A phenylalanine on a loop, the only loop residue in an otherwise helical site, marks one edge of the binding surface on this bacterial STAS domain-containing protein. Our binder is a 93-residue minibinder. All structures and changes in binding described here are computed predictions, not observations.

Target: MQKQADIMIENHHLVVTGDLQFANVMLVYQKSLQQISSCHELVFDFSRLQSSDSSGLALMVEWIRLARQQNKKIRFEHLSEDILSIAKAAGIDGMFNGKNG

Starting binder: EEEEEEEEEEEVKEFVEQFKDFAKNLKESFEKAEGNPGYRILLIAAILQFLKFVKFRKKEEDKEEDEEEKKVVDELEEYYRKLAEEVLKLASQ

In silico complex, binder last:
């Protein structure tokens, strides 16, 4: 059964919800582009994300690239154990310290 | 009993070889995907998911005593680990 994921702005944070999968990560990415363009600082909140496969980490890496290209600060809050486990396996968990530039 | 074990070992070896071929294709595809962030996201996600799977298989293969399978799984894990590092460094630029 295909699962759903979403992203929305709440209290000036970009809140990611649902279950991230290969089948839906592109829709979340495309929706995030409008929201990112309206933010001066990017704060992605993962507290409501129920699960993620590797597509969640891939999405975060692309968001970091976008923030650098737009000279915006970026940080991630409440990263799930699913995402952290994949990041540790790949040796890149240090990329999410929120430091730009 | 021996025939069932050999069939399972052959299935694992075939799966691992397919992973190795797929890894080569993913690397080539990512190198050509510059400028297409949607395609890059899917390629990165695929690489990371396969690395996770290979690491899981390696942990299970440590319980097995088939030296040929262990060598193939070790090679595949090293290839995907190096691939993931290269791809993620490029993707974050």
């Amino acid at each position: 059964m295909q699962k759903q994921a979403d992203i929305m702005i709440e209290n000036h944070h970009l809140v990611v919800t649902g279950d991230l999968q290969f089948a839906n990560v592109m829709l979340v990415y495309q929706k995030s582009l409008q929201q990112i363009s309206s933010c001066h600082e990017l704060v992605f909140d993962f507290s409501r994300l129920q699960s993620s496969d590797s597509s969640g980490l891939a999405l975060m890496v692309e968001w970091i690239r976008l923030a650098r290209q737009q000279n915006k600060k970026i940080r991630f809050e409440h990263l799930s154990e699913d995402i952290l486990s994949i990041a540790k396996a790949a040796g890149i968990d240090g990329m999410f310290n929120g430091k730009n530039g | 009993e021996e025939e069932e074990e050999e069939e399972e070992e052959e299935e694992v070896k075939e799966f691992v070889e397919q992973f190795k071929d797929f890894a080569k294709n993913l690397k080539e595809s990512f190198e050509k995907a510059e400028g297409n962030p949607g395609y890059r996201i899917l390629l990165i996600a695929a690489i990371l998911q396969f690395l996770k799977f290979v690491k899981f298989r390696k942990k299970e293969e440590d319980k097995e005593e088939d030296e040929e399978e262990k060598k193939v799984v070790d090679e595949l894990e090293e290839y995907y680990r190096k691939l993931a590092e290269e791809v993620l460094k490029l993707a974050s630029q």

The binder's second helix lays Ile41, Ile44 and Leu48 against a largely nonpolar stretch of the target that includes Tyr29, Ala58 and Leu57. Binder Ala45 and Gln49 meet that loop residue, Phe22, while Leu88 in the third helix rests on the target's Val61 and Ile92. Replacements always refer to the binder.

## Mutant 1

Pro37Ala, Ala46Pro and Ala91Gly together are predicted to bind much more weakly than the start. Pro37 originally rests on the target's Tyr29 and Glu62, while both alanines only graze the surface. No reliable pose emerges, so new contacts are unknown, but proline and glycine can both destabilize a helix.

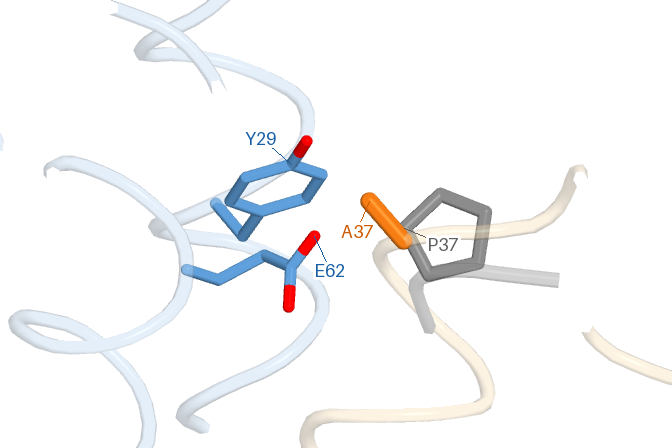
Pro37Ala beside the target's Tyr29 and Glu62, with the old side chain gray, the new one orange and target residues blue. Each close-up shows one of several predicted models, with close polar atoms joined by dashes; the description keeps to bonds found in a majority of the models.

## Mutant 2

Combining Arg40Ile, Ala46Gly and Glu85Leu is expected to hurt. Isoleucine cannot keep Arg40's salt bridge to the target's Glu62, and the other two positions have little contact to lose. The lost charge pair may matter, though the mutant's placement is uncertain.

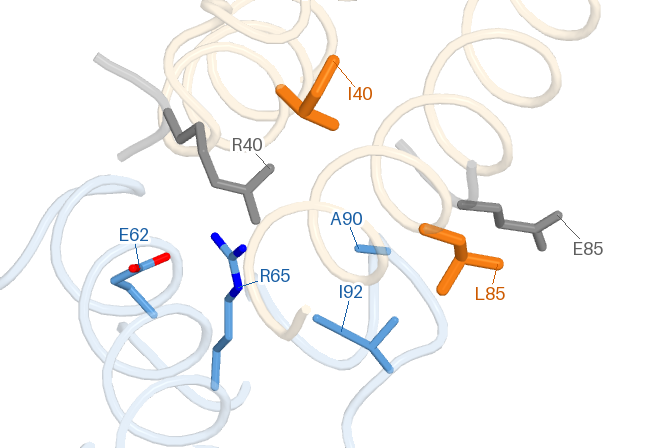
Arg40Ile and Glu85Leu laid onto the earlier pose, near the target's Glu62, Arg65 and Ala90.

## Mutant 3

With Ala46Glu, Leu48Met and Gln49Lys, predicted binding is far weaker. Beforehand, Leu48 sits against the target's Leu57 and Ile86, and Gln49 hydrogen-bonds to its Ser54. Lysine cannot accept a hydrogen bond as glutamine can, which may contribute, but there is no dependable pose to check.

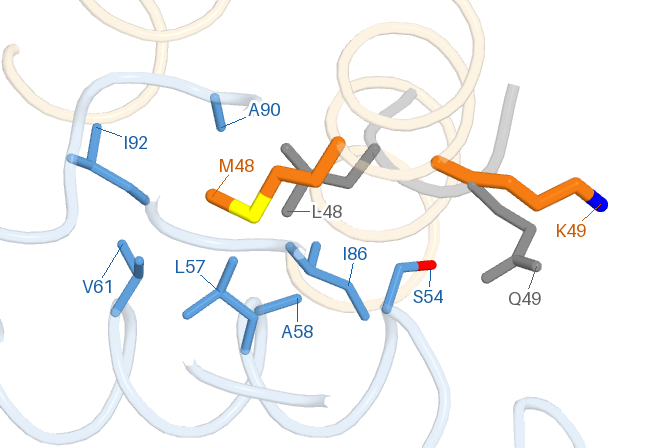
Leu48Met and Gln49Lys near the target's Ser54, Leu57 and Ile86.

## Mutant 4

Glu8Gly, Gly38Glu and Ser92Leu are expected to help, and all carry forward. Position 8 stays off the interface. Where Gly38 only brushed the target's Met26, glutamate lies against Met26 and Tyr29 and hydrogen-bonds to Gln30. Leu92 keeps serine's backbone hydrogen bond to the target's Arg68 and adds nonpolar contact with Val61, Ile64 and Met95. Either larger side chain could explain the gain.

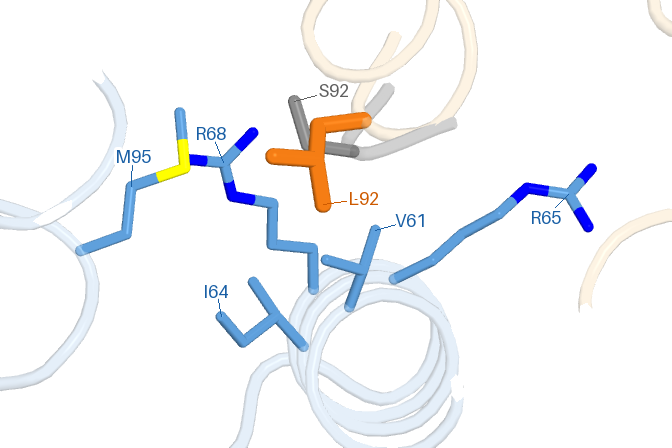
Ser92Leu among the target's Val61, Ile64, Arg68 and Met95.

## Mutant 5

Adding Ile41Phe, Ala45Gly and Ala84Val gives a mutant predicted to bind much more weakly than the best design so far. Ile41 nestles among the target's Val25, Tyr29, Ala58, Leu59 and Glu62, where a rigid ring may not fit. Ala45 touches the target's Phe22 and Ser55, and position 84 has no steady contact. Without a trustworthy pose, crowding remains a guess.

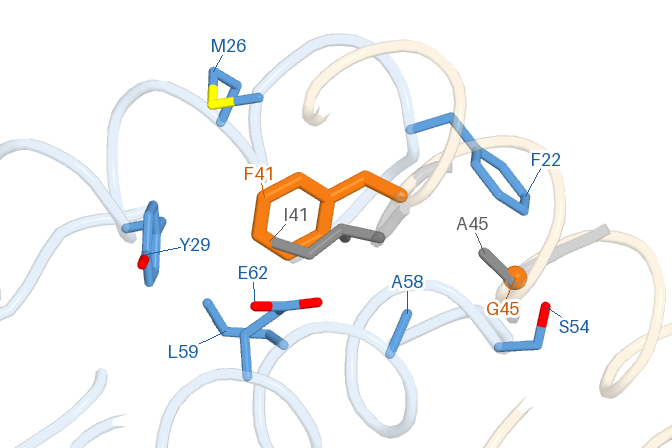
Ile41Phe and Ala45Gly near the target's Phe22, Tyr29, Ala58 and Leu59.

## Mutant 6

Weaker binding is predicted for Leu42Ile, Leu51Gln, Lys89Thr and Ala91Asp. Position 42 loses its hold on the target's Met26, Gln51 gains a hydrogen bond to the backbone of target Ala89, and Thr89 stays clear. Asp91 brings a negative charge near the target's Glu62, a plausible source of repulsion. Binder Gln49 also loses a hydrogen bond to the target's Ser54.

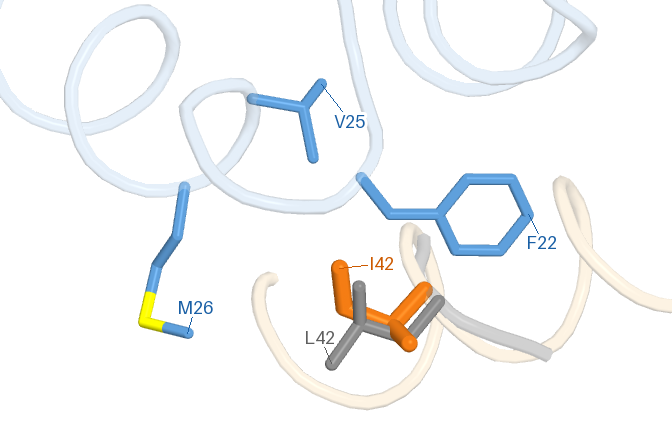
Leu42Ile beside the target's Phe22, Val25 and Met26.

## Mutant 7

The set Glu38Leu, Ile41Ala, Ala45Asn and Ala91Trp is expected to hurt badly. Leucine cannot make Glu38's hydrogen bond to the target's Gln30, alanine would leave much of Ile41's space empty, and positions 45 and 91 both grow. The model cannot place this mutant with confidence, so the causes stay entangled.

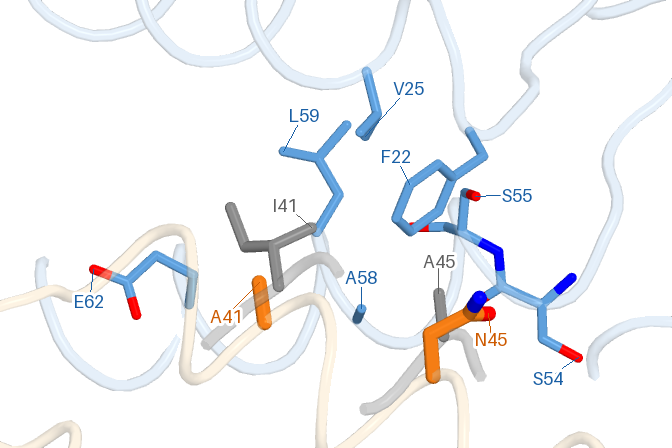
Ala45Asn and Ile41Ala near the target's Phe22, Val25, Ser54 and Ala58.

## Mutant 8

Leu48Tyr alone is predicted to bind more weakly. Tyrosine keeps leucine's contacts with the target's Leu57 and Ile86 and also reaches Ala90 and Ile92, while binder Ile41 slips off target Leu59. Touching more is no guarantee of improvement: the ring may be too bulky, or its hydroxyl ill suited to this oily patch.

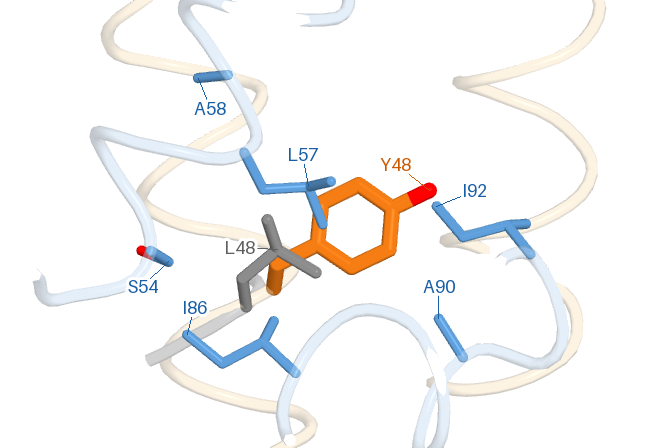
Leu48Tyr among the target's Leu57, Ile86, Ala90 and Ile92.

## Mutant 9

Leu42Ile by itself leaves predicted binding about the same and is not kept. Both isomers rest on the target's Met26. This suggests that the replacement does not, on its own, explain the setback in mutant 6.

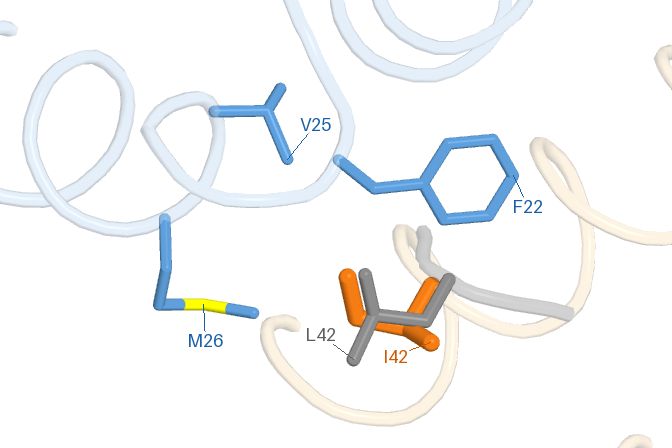
Leu42Ile next to the target's Met26, with Phe22 and Val25.

## Mutant 10

Together, Glu38Asp, Ile44Val, Ala45Pro and Leu48Arg are predicted to weaken binding greatly. The first two shorten side chains that reach the target's Gln30 and Ala58, respectively. Proline probably distorts the helix, and arginine would bring charge to the target's nonpolar Leu57. No credible pose is available to test these explanations.

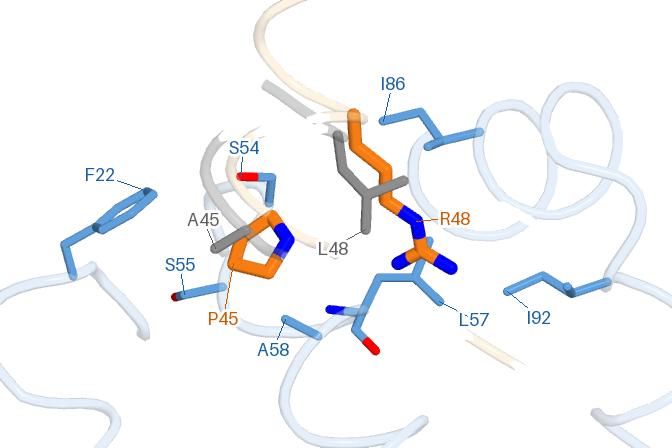
Ala45Pro and Leu48Arg laid onto the earlier pose, near the target's Phe22, Ser54 and Leu57.

## Mutant 11

Glu38Phe, Arg40Trp, Leu51Phe and Leu92Met are expected to hurt severely. The rings at 38 and 40 cannot preserve the polar links to the target's Gln30 and Glu62, and flexible methionine may fit less neatly against its Val61 and Ile64. How the mutant would sit is unresolved.

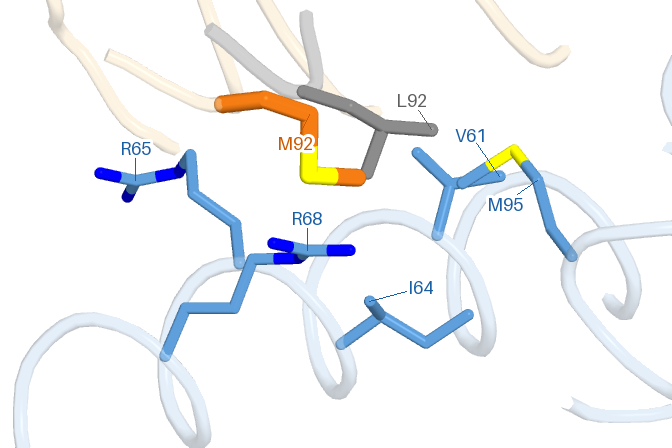
Leu92Met near the target's Val61, Ile64 and Met95.

## Mutant 12

Lys89Met makes no appreciable difference to predicted binding and is dropped. Neither side chain holds a steady contact with the target, and small contact gains at binder Gln49 and Leu51 bring no evident benefit.

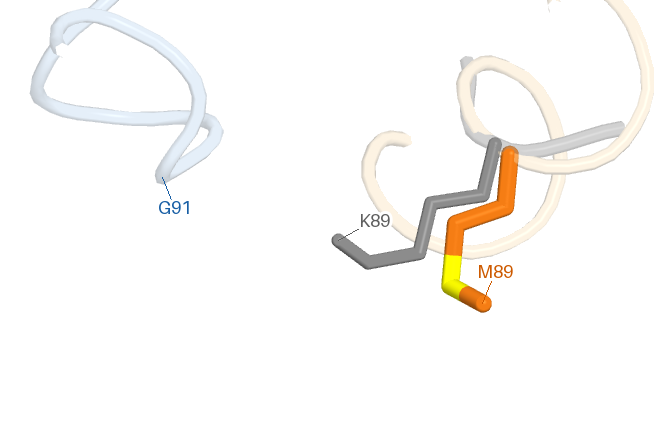
Lys89Met with the target's Gly91.

## Mutant 13

With Ala91His, the binder is predicted to bind much more tightly, and this becomes the best design so far. Alanine only skims the target's Val61 and Arg65, whereas histidine hydrogen-bonds to Glu62 and lies against Glu62 and Arg65. A hydrogen-bond donor appears to suit this acidic neighbor, consistent with the suspected repulsion of Asp91. The gain comes even though binder Arg40 loses its salt bridge and Pro37 its packing, so neither seems indispensable.

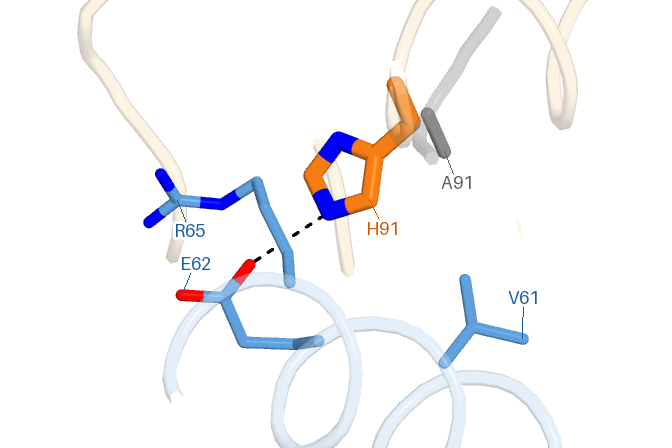
Ala91His beside the target's Val61, Glu62 and Arg65.

## Mutant 14

Predicted binding is essentially unchanged by Glu75Lys, which is not retained. This third-helix position has no lasting target contact with either charge, which probably explains the indifference.

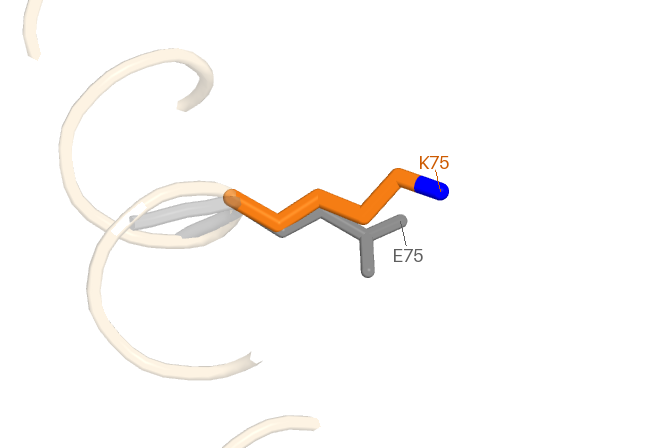
Glu75Lys, with no target residue close enough to draw.

## Mutant 15

Tighter binding is predicted for Lys13Arg, Ala45Gly, Ala46Trp and Leu51His, and all are kept. Trp46 packs against the target's Phe22, which alanine hardly reached, making aromatic packing an attractive but unisolated explanation. Arg13 stays off the interface, Gly45 has only light contact around the target's Phe22 and Ser55, and His51 loosens contact with its Ala89 and Ala90. Binder Leu92 also leaves target Met95. Glycine at 45, present in mutant 5 too, is evidently tolerable in this setting.

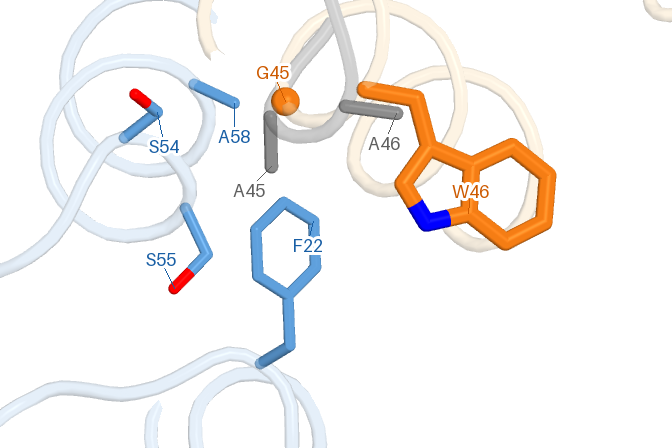
Ala45Gly and Ala46Trp near the target's Phe22, Ser54 and Ser55.

## Mutant 16

Ile44Leu, Gly45Arg, Leu48Val and Leu88Met yield a mutant predicted to bind far more weakly. The pose changes, and positions 44, 48 and 88 lose their nonpolar contacts with the target's Ala58, Leu57, Val61 and Ile92. Arg45 forms a salt bridge with the target's Glu62, but also lies near the like-charged Arg65. One new charge pair apparently cannot make up for the lost packing.

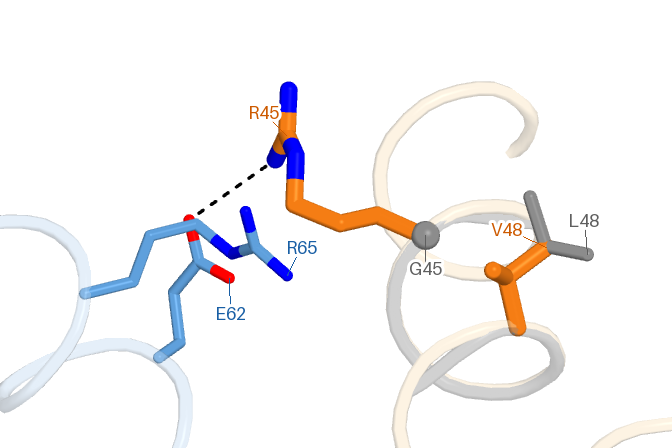
Gly45Arg and Leu48Val, with the old binder laid onto the new pose, near the target's Glu62 and Arg65.

## Mutant 17

The combination of Glu38Ile, Leu42Gly, Leu48Thr and Leu92Phe is expected to hurt greatly. It gives up the group that bonds to the target's Gln30, removes or shrinks side chains covering its Met26 and Leu57, and adds bulk beside its Val61. The pose is too uncertain to apportion blame.

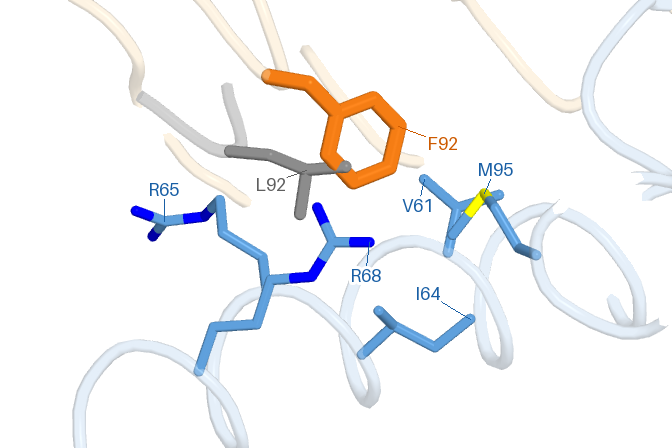
Leu92Phe near the target's Val61, Ile64 and Arg65.

## What this target favors

The best design overall is mutant 15, predicted to bind much more tightly than the start, with a confidently modelled interface. It carries Glu8Gly, Lys13Arg, Gly38Glu, Ala45Gly, Ala46Trp, Leu51His, Ala91His and Ser92Leu.

Final binder: EEEEEEEGEEEVREFVEQFKDFAKNLKESFEKAEGNPEYRILLIGWILQFHKFVKFRKKEEDKEEDEEEKKVVDELEEYYRKLAEEVLKLHLQ

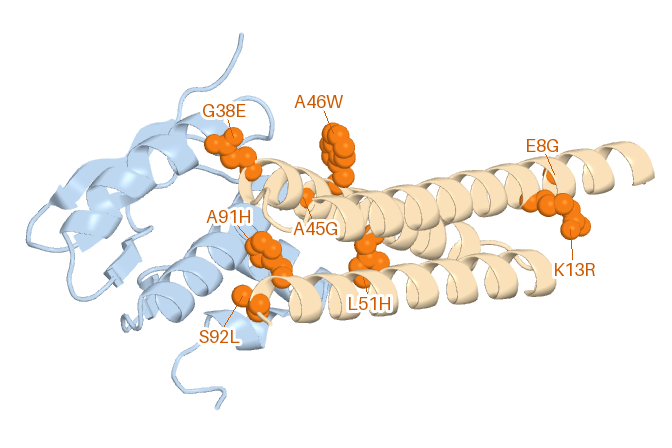
The final complex, with the target pale blue, the binder pale orange and side chains that differ from the start as orange spheres.

The predictions favor an aliphatic center: binder Ile41 between the target's Tyr29 and Leu59, Leu42 (or isoleucine) on Met26, Ile44 on Ala58, Leu48 on Leu57, and Leu88 and Leu92 around Val61. Around it they favor hydrogen-bonding side chains, with binder Glu38 facing the target's Gln30, Gln49 facing Ser54 and, best supported because it is tested alone, His91 facing Glu62. Near the target's Phe22, the preferred design pairs a tiny residue at binder position 45 with tryptophan at 46.

The predictions argue against tyrosine at binder position 48. More tentatively, since these replacements come in groups, they discourage resizing Ile41, putting a large side chain at 45, placing proline within the second helix, and bringing a negative charge up to the target's Glu62.